Engineer: How does a binder grip a surface crowded with negative charges, with only a few hydrophobic side chains between them? That is the problem at this site on acyl carrier protein, and our starting point is a helical minibinder of 90 residues.

Target: MTDDVLLNKTDDALEKNVLERVKSMVSKQLTADPSQVVLNARFIEDLGADSLDTVELVMAFEEEFSLDISEEAANKIMTVGDAVKFITHELQNKK

Starting binder: SEEEKRKAIEEIRKIAEEKGIDEKIIEELVEAQKEIKGRDYHYIIAIKLFLLEGGNEPALEKLLSKMEKFLSKDIYERLKEVLYKIVAQQ

Structure prediction before any mutation:
Amino acid sequence: MTDDVLLNKTDDALEKNVLERVKSMVSKQLTADPSQVVLNARFIEDLGADSLDTVELVMAFEEEFSLDISEEAANKIMTVGDAVKFITHELQNKK
Amino acid sequence: SEEEKRKAIEEIRKIAEEKGIDEKIIEELVEAQKEIKGRDYHYIIAIKLFLLEGGNEPALEKLLSKMEKFLSKDIYERLKEVLYKIVAQQ
């Protein structure tokens, strides 16, 4: 039980680290108020991104986290939460 | 990947044909995009989206300002020339 809680805290810590870095990048890239950059916020509809902004966000995510993000995967990243989940999953499987 | 790059360039060809862009201009765009390497291939995706969204001069200037920072000068100048021809045709 205690070990499971510690493992969950470790998984939460990675996800929280990813979230903080994604929020910073999105706020800067889109000039959005950090309070608006919440998990369910949609890049285009809620945060004012255009198509070029979304391409550049994907490029920034790739560089920040040392990932490759295919066009197919990028098309499924519509919210801040989508990005956090995708990146966290990729970092957990990176090795 | 090179496969994703080739697929994206072929999609751009089809979009340009559907929009009635001159075939010589389409070939220039296709050839210039082949020179884009590595992670910069995302700018091929950006060009695709630019064309799908109607491609006006303000949108082109925004796209070019980003490409100029990240693409080599030779590739950038080729793309700039061809993309302005596309905007002028419309």

Analyst: The structures and outcomes here are all computed, with no experimental confirmation. Each mutant is made from the best design so far, the reference, and compared with it.

Engineer: Binder Lys62, in helix 4, forms salt bridges with target Asp50 and Asp53 and rests against target Leu52. What does Lys62Arg do?

Analyst: It is predicted to bind more weakly, so lysine stays. Arginine keeps the same partners, and binder His42 gains a hydrogen bond to the backbone of target Ile69. These contacts don't explain the loss.

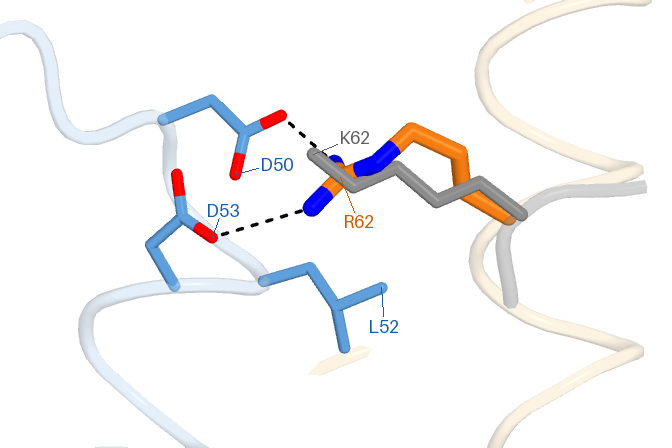
Lys62Arg, with the old side chain gray, the new one orange, and target Asp50, Leu52 and Asp53 blue. In every panel, a dashed line is a polar contact in that particular model; some don't hold up in repeat predictions, and the text doesn't count them.

Engineer: In helix 3, binder Tyr41 hydrogen-bonds to the backbone of target Glu71. What about Tyr41Trp?

Analyst: This mutant outperforms the start in silico and becomes the reference. Tryptophan only grazes target Ile69 and Glu71, without that hydrogen bond. Its larger ring may cover the edge of the interface better, though such light contact is thin evidence.

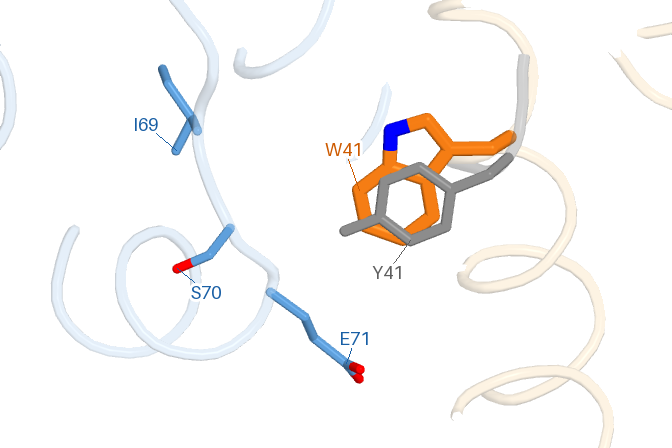
Tyr41Trp beside target Ile69, Ser70 and Glu71.

Engineer: Binder Tyr43, in the same helix, hydrogen-bonds to target Glu56 and lies against target Met59. How does Tyr43Ile fare?

Analyst: Predicted binding is far weaker, and the complex has no reliable arrangement. Isoleucine is hydrophobic but lacks the ring's reach and its hydroxyl, so it probably cannot serve both partners.

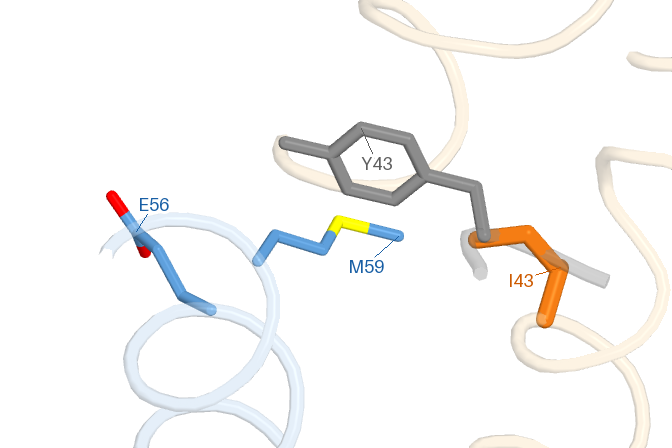
Tyr43Ile with target Glu56 and Met59.

Engineer: Take Glu4Lys with Arg39Lys. Binder Glu4, in helix 1, meets target Ser70 and hydrogen-bonds to the backbone of target Glu71. Binder Arg39, in helix 3, lies along target Glu62, forms salt bridges with it and target Asp68, and hydrogen-bonds to the target's Leu67 backbone.

Analyst: The pair underperforms badly in silico, with no dependable placement. Lysine may be unable to reproduce arginine's spread of hydrogen bonds, but either mutation could be responsible.

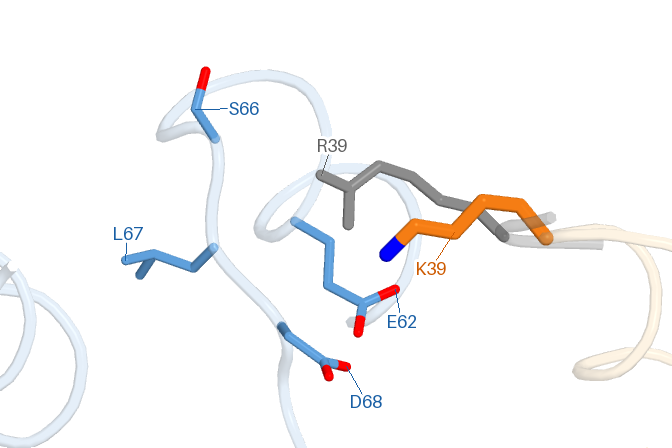
Arg39Lys near target Glu62, Ser66, Leu67 and Asp68.

Engineer: Binder Asp40, in helix 3, just brushes target Met59. What follows from Asp40Asn?

Analyst: The mutant is predicted to bind more tightly, so Asn40 joins Trp41 in the reference. Contact with target Met59 stays marginal. Asparagine has nearly the same shape without the negative charge, which plausibly eases repulsion from this acidic target.

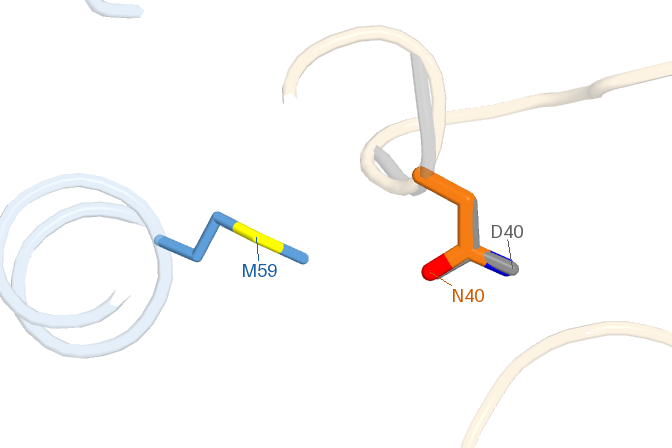
Asp40Asn next to target Met59.

Engineer: Binder Leu63, in helix 4, hardly reaches target Leu52. And Leu63Phe?

Analyst: It falls far below the reference in silico. Phenylalanine does press against target Leu52, but binder Arg39 loses its packing against target Glu62, and binder Tyr43 its hydrogen bond to target Glu56. The bulky ring may shift the fit elsewhere.

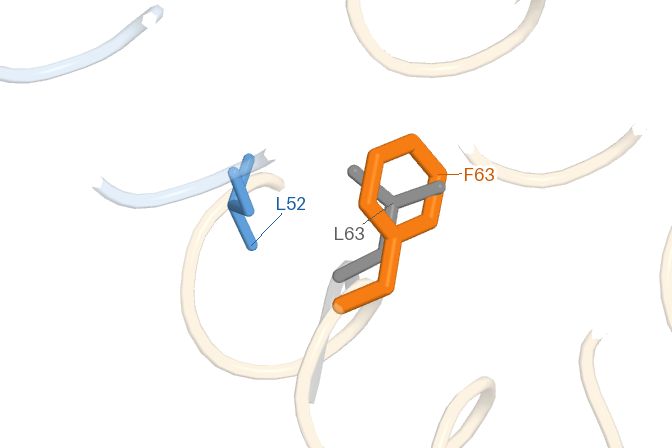
Leu63Phe alongside target Leu52.

Engineer: Suppose Glu4Arg comes with Ala46Ser. Binder Glu4 contacts target Ser70, while binder Ala46, in helix 3, sits against target Val55.

Analyst: Much weaker binding is predicted, and no trustworthy pose emerges. A hydroxyl beside valine could be costly, as could the charge reversal at position 4; this mutant cannot separate them.

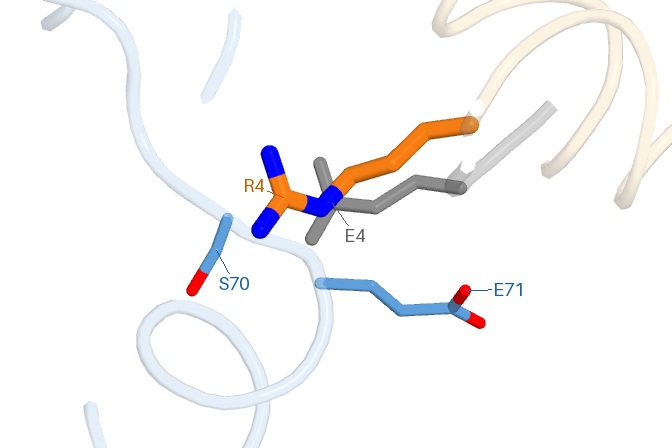
Glu4Arg with target Ser70 and Glu71.

Engineer: What of Glu4Asn with Ile45Tyr? Besides binder Glu4 on target Ser70, that alters binder Ile45, which leans on target Glu71 from helix 3.

Analyst: In silico it underperforms by a wide margin, leaving the binding geometry uncertain. Tyrosine might crowd the space isoleucine fills, although its effect isn't isolated.

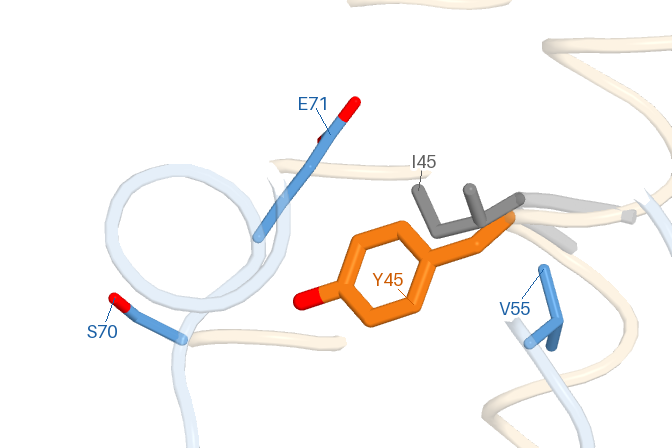
Ile45Tyr among target Val55, Ser70 and Glu71.

Engineer: Binder Glu53, further along helix 3, hydrogen-bonds to target Ser51. What happens with Glu53Arg?

Analyst: It is expected to bind far more weakly, and its position on the target is unresolved. Glutamate can accept a hydrogen bond from serine, whereas arginine's side chain is a donor. That local pairing seems to matter more than adding positive charge against an acidic protein.

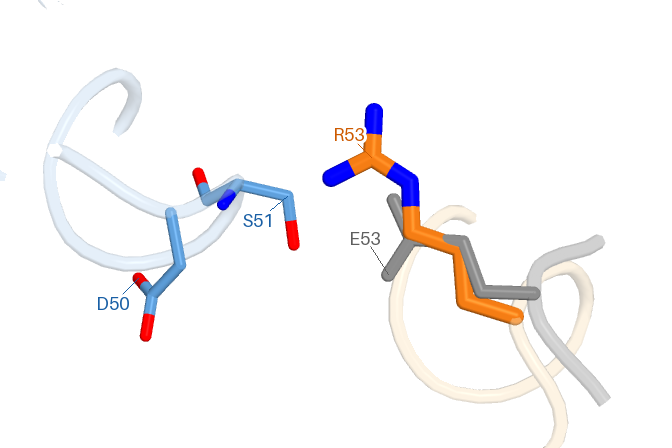
Glu53Arg near target Asp50 and Ser51.

Engineer: Consider Glu4Trp with Tyr43Glu. On the target, the old glutamate touches Ser70, and the tyrosine engages Glu56 and Met59.

Analyst: Modelled binding weakens sharply, with no credible pose. Glutamate at 43 removes the ring and would bring a like charge toward target Glu56. That agrees with Tyr43Ile, but the tryptophan may contribute too.

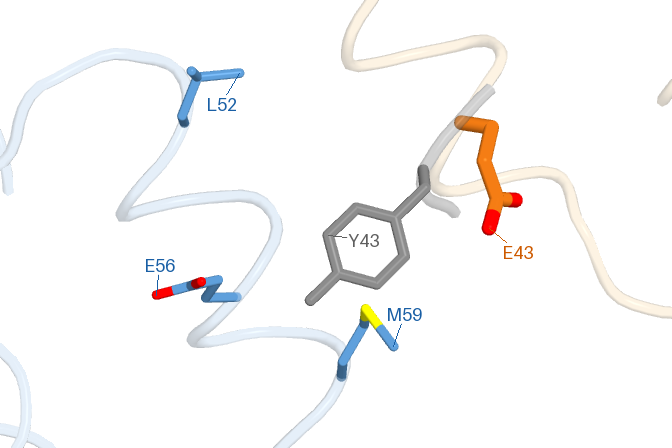
Tyr43Glu with target Leu52, Glu56 and Met59.

Engineer: How about Glu4Asn with Arg39Tyr? The old residues contact target Ser70 and the target's Glu62, Leu67 and Asp68 cluster, respectively.

Analyst: This mutant greatly underperforms in silico. Binder Asn4 still meets target Ser70, and both it and the backbone of binder Ser1 hydrogen-bond to target Asp68. Binder Tyr39 lies against target Glu63. Those contacts probably fail to replace arginine's salt bridges, though neither mutation is tested alone.

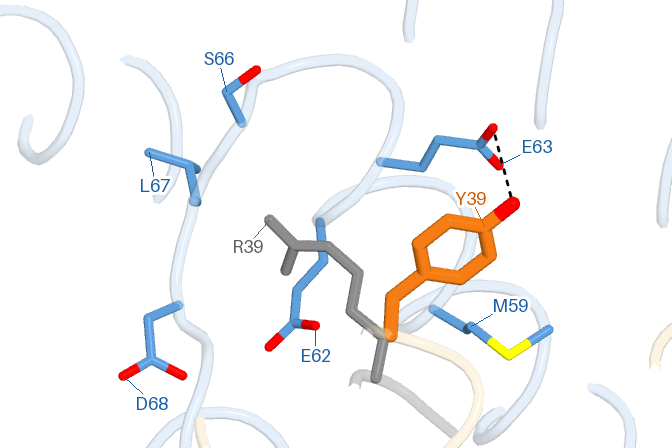
Arg39Tyr amid target Met59, Glu62, Glu63, Ser66, Leu67 and Asp68.

Engineer: Binder Trp41 skims target Ile69 and Glu71. What does the reversal Trp41Tyr do now that the binder has Asn40?

Analyst: It is predicted to bind more weakly, so tryptophan remains. Tyrosine makes only glancing contact with target Ile69, Ser70 and Glu71. The preference for the larger ring holds in both backgrounds.

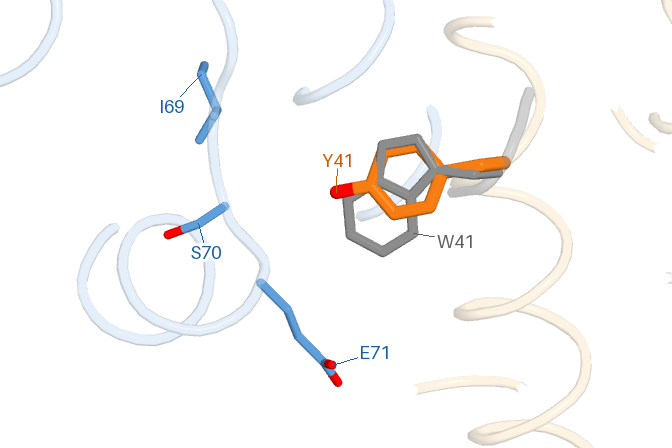
Trp41Tyr beside target Ile69, Ser70 and Glu71.

Engineer: Back at binder Leu63, with its faint contact to target Leu52, what does Leu63Met give?

Analyst: Weaker predicted binding, though the drop is smaller than with phenylalanine. Methionine also settles against target Leu52, and its flexibility may make it less disruptive than a ring. Closer contact here improves neither mutant.

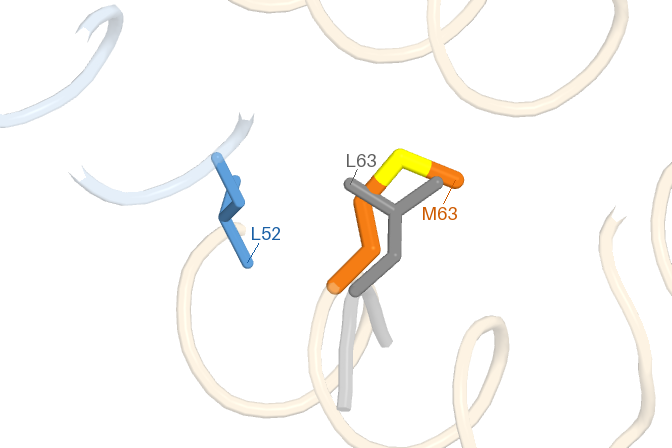
Leu63Met next to target Leu52.

Engineer: And Glu53Asp, at the binder glutamate that hydrogen-bonds to target Ser51?

Analyst: That underperforms the reference in silico. Aspartate keeps the charge but scarcely reaches the serine, and the hydrogen bond is gone. Being one carbon shorter is the likely cause.

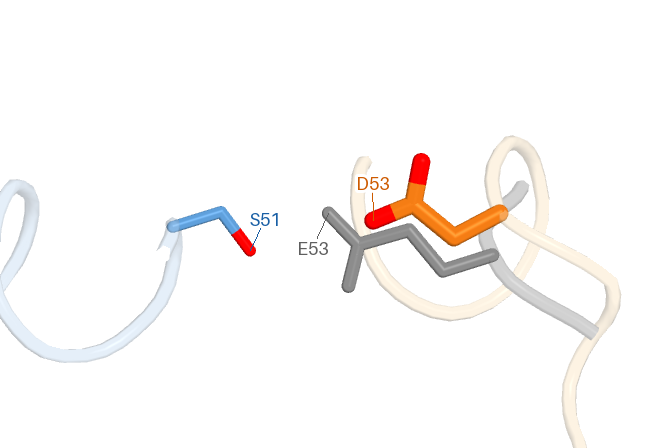
Glu53Asp with target Ser51.

Engineer: Binder Leu49, in helix 3, rests on that same target serine. What is the effect of Leu49Asp?

Analyst: The mutant is predicted to bind much more weakly and cannot be placed with confidence. A new carboxylate near target Asp50 and Asp53 may be repelled, and would be costly to shield from water.

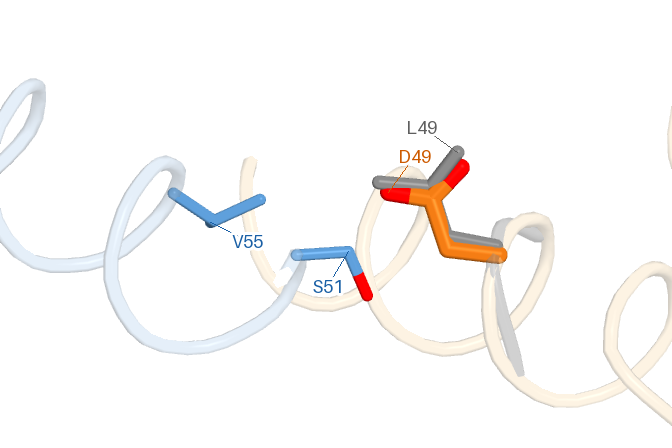
Leu49Asp laid onto the earlier design's pose, with target Ser51 and Val55.

Engineer: Binder His42, in helix 3, contacts target Met59 and Glu62, hydrogen-bonding to the latter, and binder Ile45 meets target Glu71. What about His42Arg with Ile45Val?

Analyst: Together they underperform in silico, so neither is kept. On the target, arginine lies against Val58, Met59 and Glu62, forms a salt bridge with Glu62 and hydrogen-bonds to the Ile69 backbone. Valine still meets target Glu71, whose backbone gains a hydrogen bond from binder Glu4. The richer contacts leave the loss unexplained.

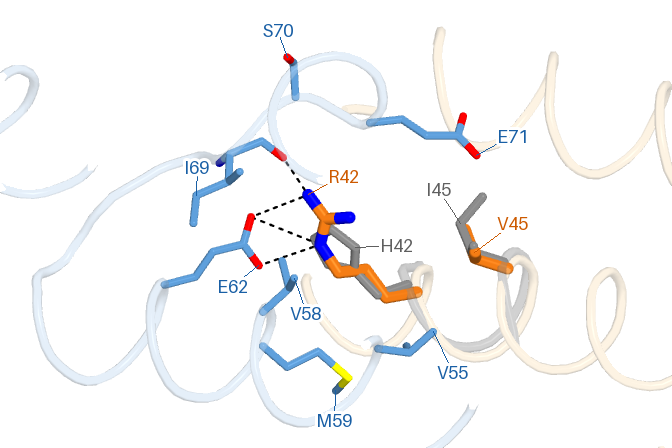
His42Arg and Ile45Val with target Val55, Val58, Met59, Glu62, Ile69, Ser70 and Glu71.

Engineer: What comes of Leu49Asn with Val82Ala? Binder Leu49 rests on target Ser51, while binder Val82, in helix 5, has no consistent contact with the target.

Analyst: Tighter binding is predicted, and both mutations enter the reference. Asparagine lightly touches target Ser51 and Val55, and alanine stays out of steady contact. Binder Glu4 gains a hydrogen bond to the backbone of target Glu71, while binder Lys66 loses its packing against target Leu52. Neither mutation can take the credit alone, but the contrast with Leu49Asp suggests position 49 tolerates polarity better than negative charge.

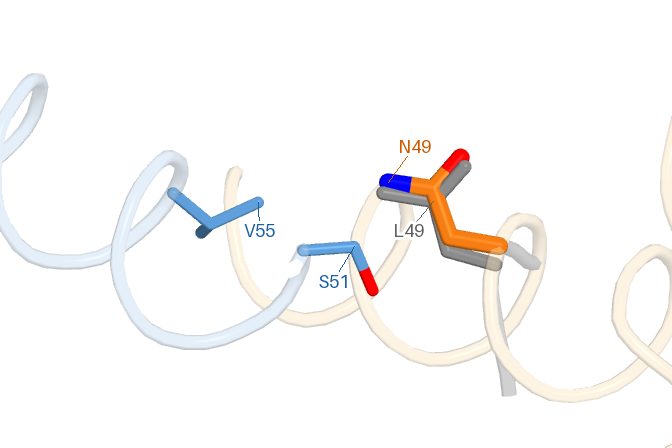
Leu49Asn near target Ser51 and Val55.

Engineer: Binder Tyr43 now lies across target Leu52, Glu56 and Met59, still hydrogen-bonded to the glutamate. How does Tyr43Lys compare?

Analyst: It underperforms severely in silico, with no well-defined pose. Lysine could in principle pair with target Glu56, but like isoleucine and glutamate it lacks the broad ring that probably anchors this patch.

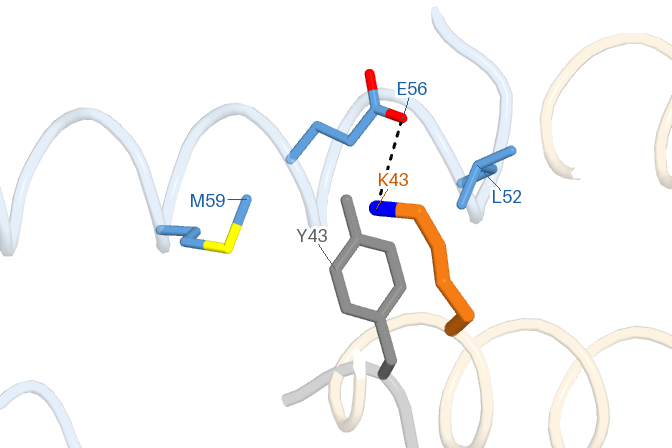
Tyr43Lys beside target Leu52, Glu56 and Met59.

Engineer: Binder Trp41 still only brushes target Ile69 and Glu71. What does Trp41Ala do?

Analyst: It is expected to bind more weakly, so the reference stands. Alanine makes no lasting target contact, and binder Glu4 loses its hydrogen bond to the backbone of target Glu71. Tryptophan's bulk may support the neighbouring contacts.

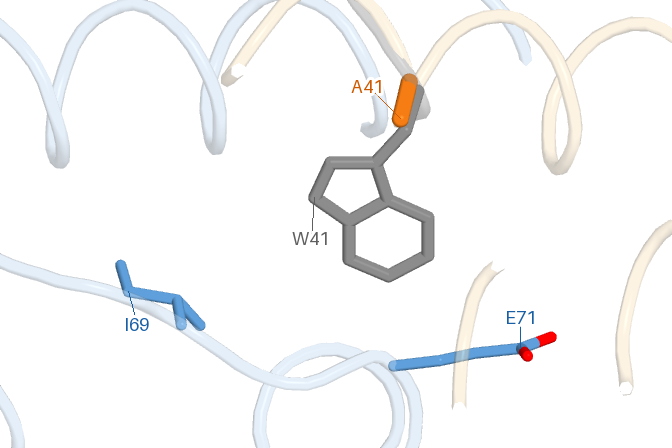
Trp41Ala with target Ile69 and Glu71.

Engineer: Which design comes out best overall?

Analyst: The one carrying Asp40Asn, Tyr41Trp, Leu49Asn and Val82Ala. It far outperforms the start in silico, and its interface is predicted with confidence.

Final binder: SEEEKRKAIEEIRKIAEEKGIDEKIIEELVEAQKEIKGRNWHYIIAIKNFLLEGGNEPALEKLLSKMEKFLSKDIYERLKEALYKIVAQQ

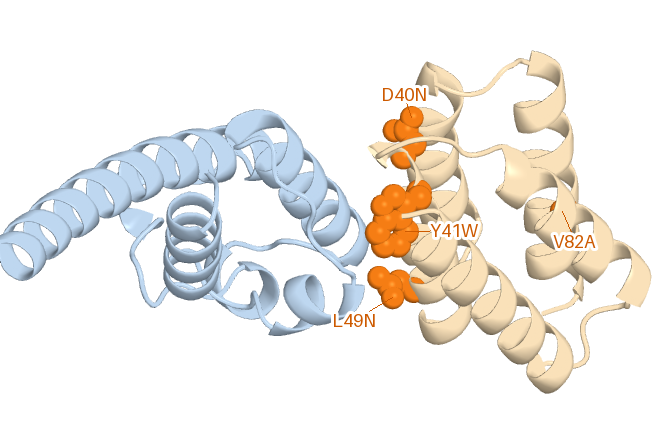
The whole final complex, with the target pale blue, the binder pale orange and side chains that differ from the start as orange spheres.

Engineer: So what does this target want from a binder?

Analyst: The predictions favor an interface built around helix 3. Single mutations support tyrosine at binder position 43, spanning target Leu52, Glu56 and Met59, and glutamate at binder position 53, long enough to reach target Ser51. Binder Glu4, Arg39, His42, Ile45 and Ala46 also look worth keeping, though they change only in pairs.

Positive charge sits where it has partners: binder Arg39 with target Glu62 and Asp68, binder Lys48 with target Glu71, binder Lys62 with target Asp50 and Asp53, and binder Lys66 with target Glu56. At the binder's lightly touching positions, the predictions favor tryptophan at 41 and a neutral amide at 40, and accept another at 49.

They argue against aspartate at 40 or 49, phenylalanine or methionine in place of leucine at 63, arginine at 62, and trading the hydrogen-bonding residues at 43 or 53 for positive charge just because the target is acidic.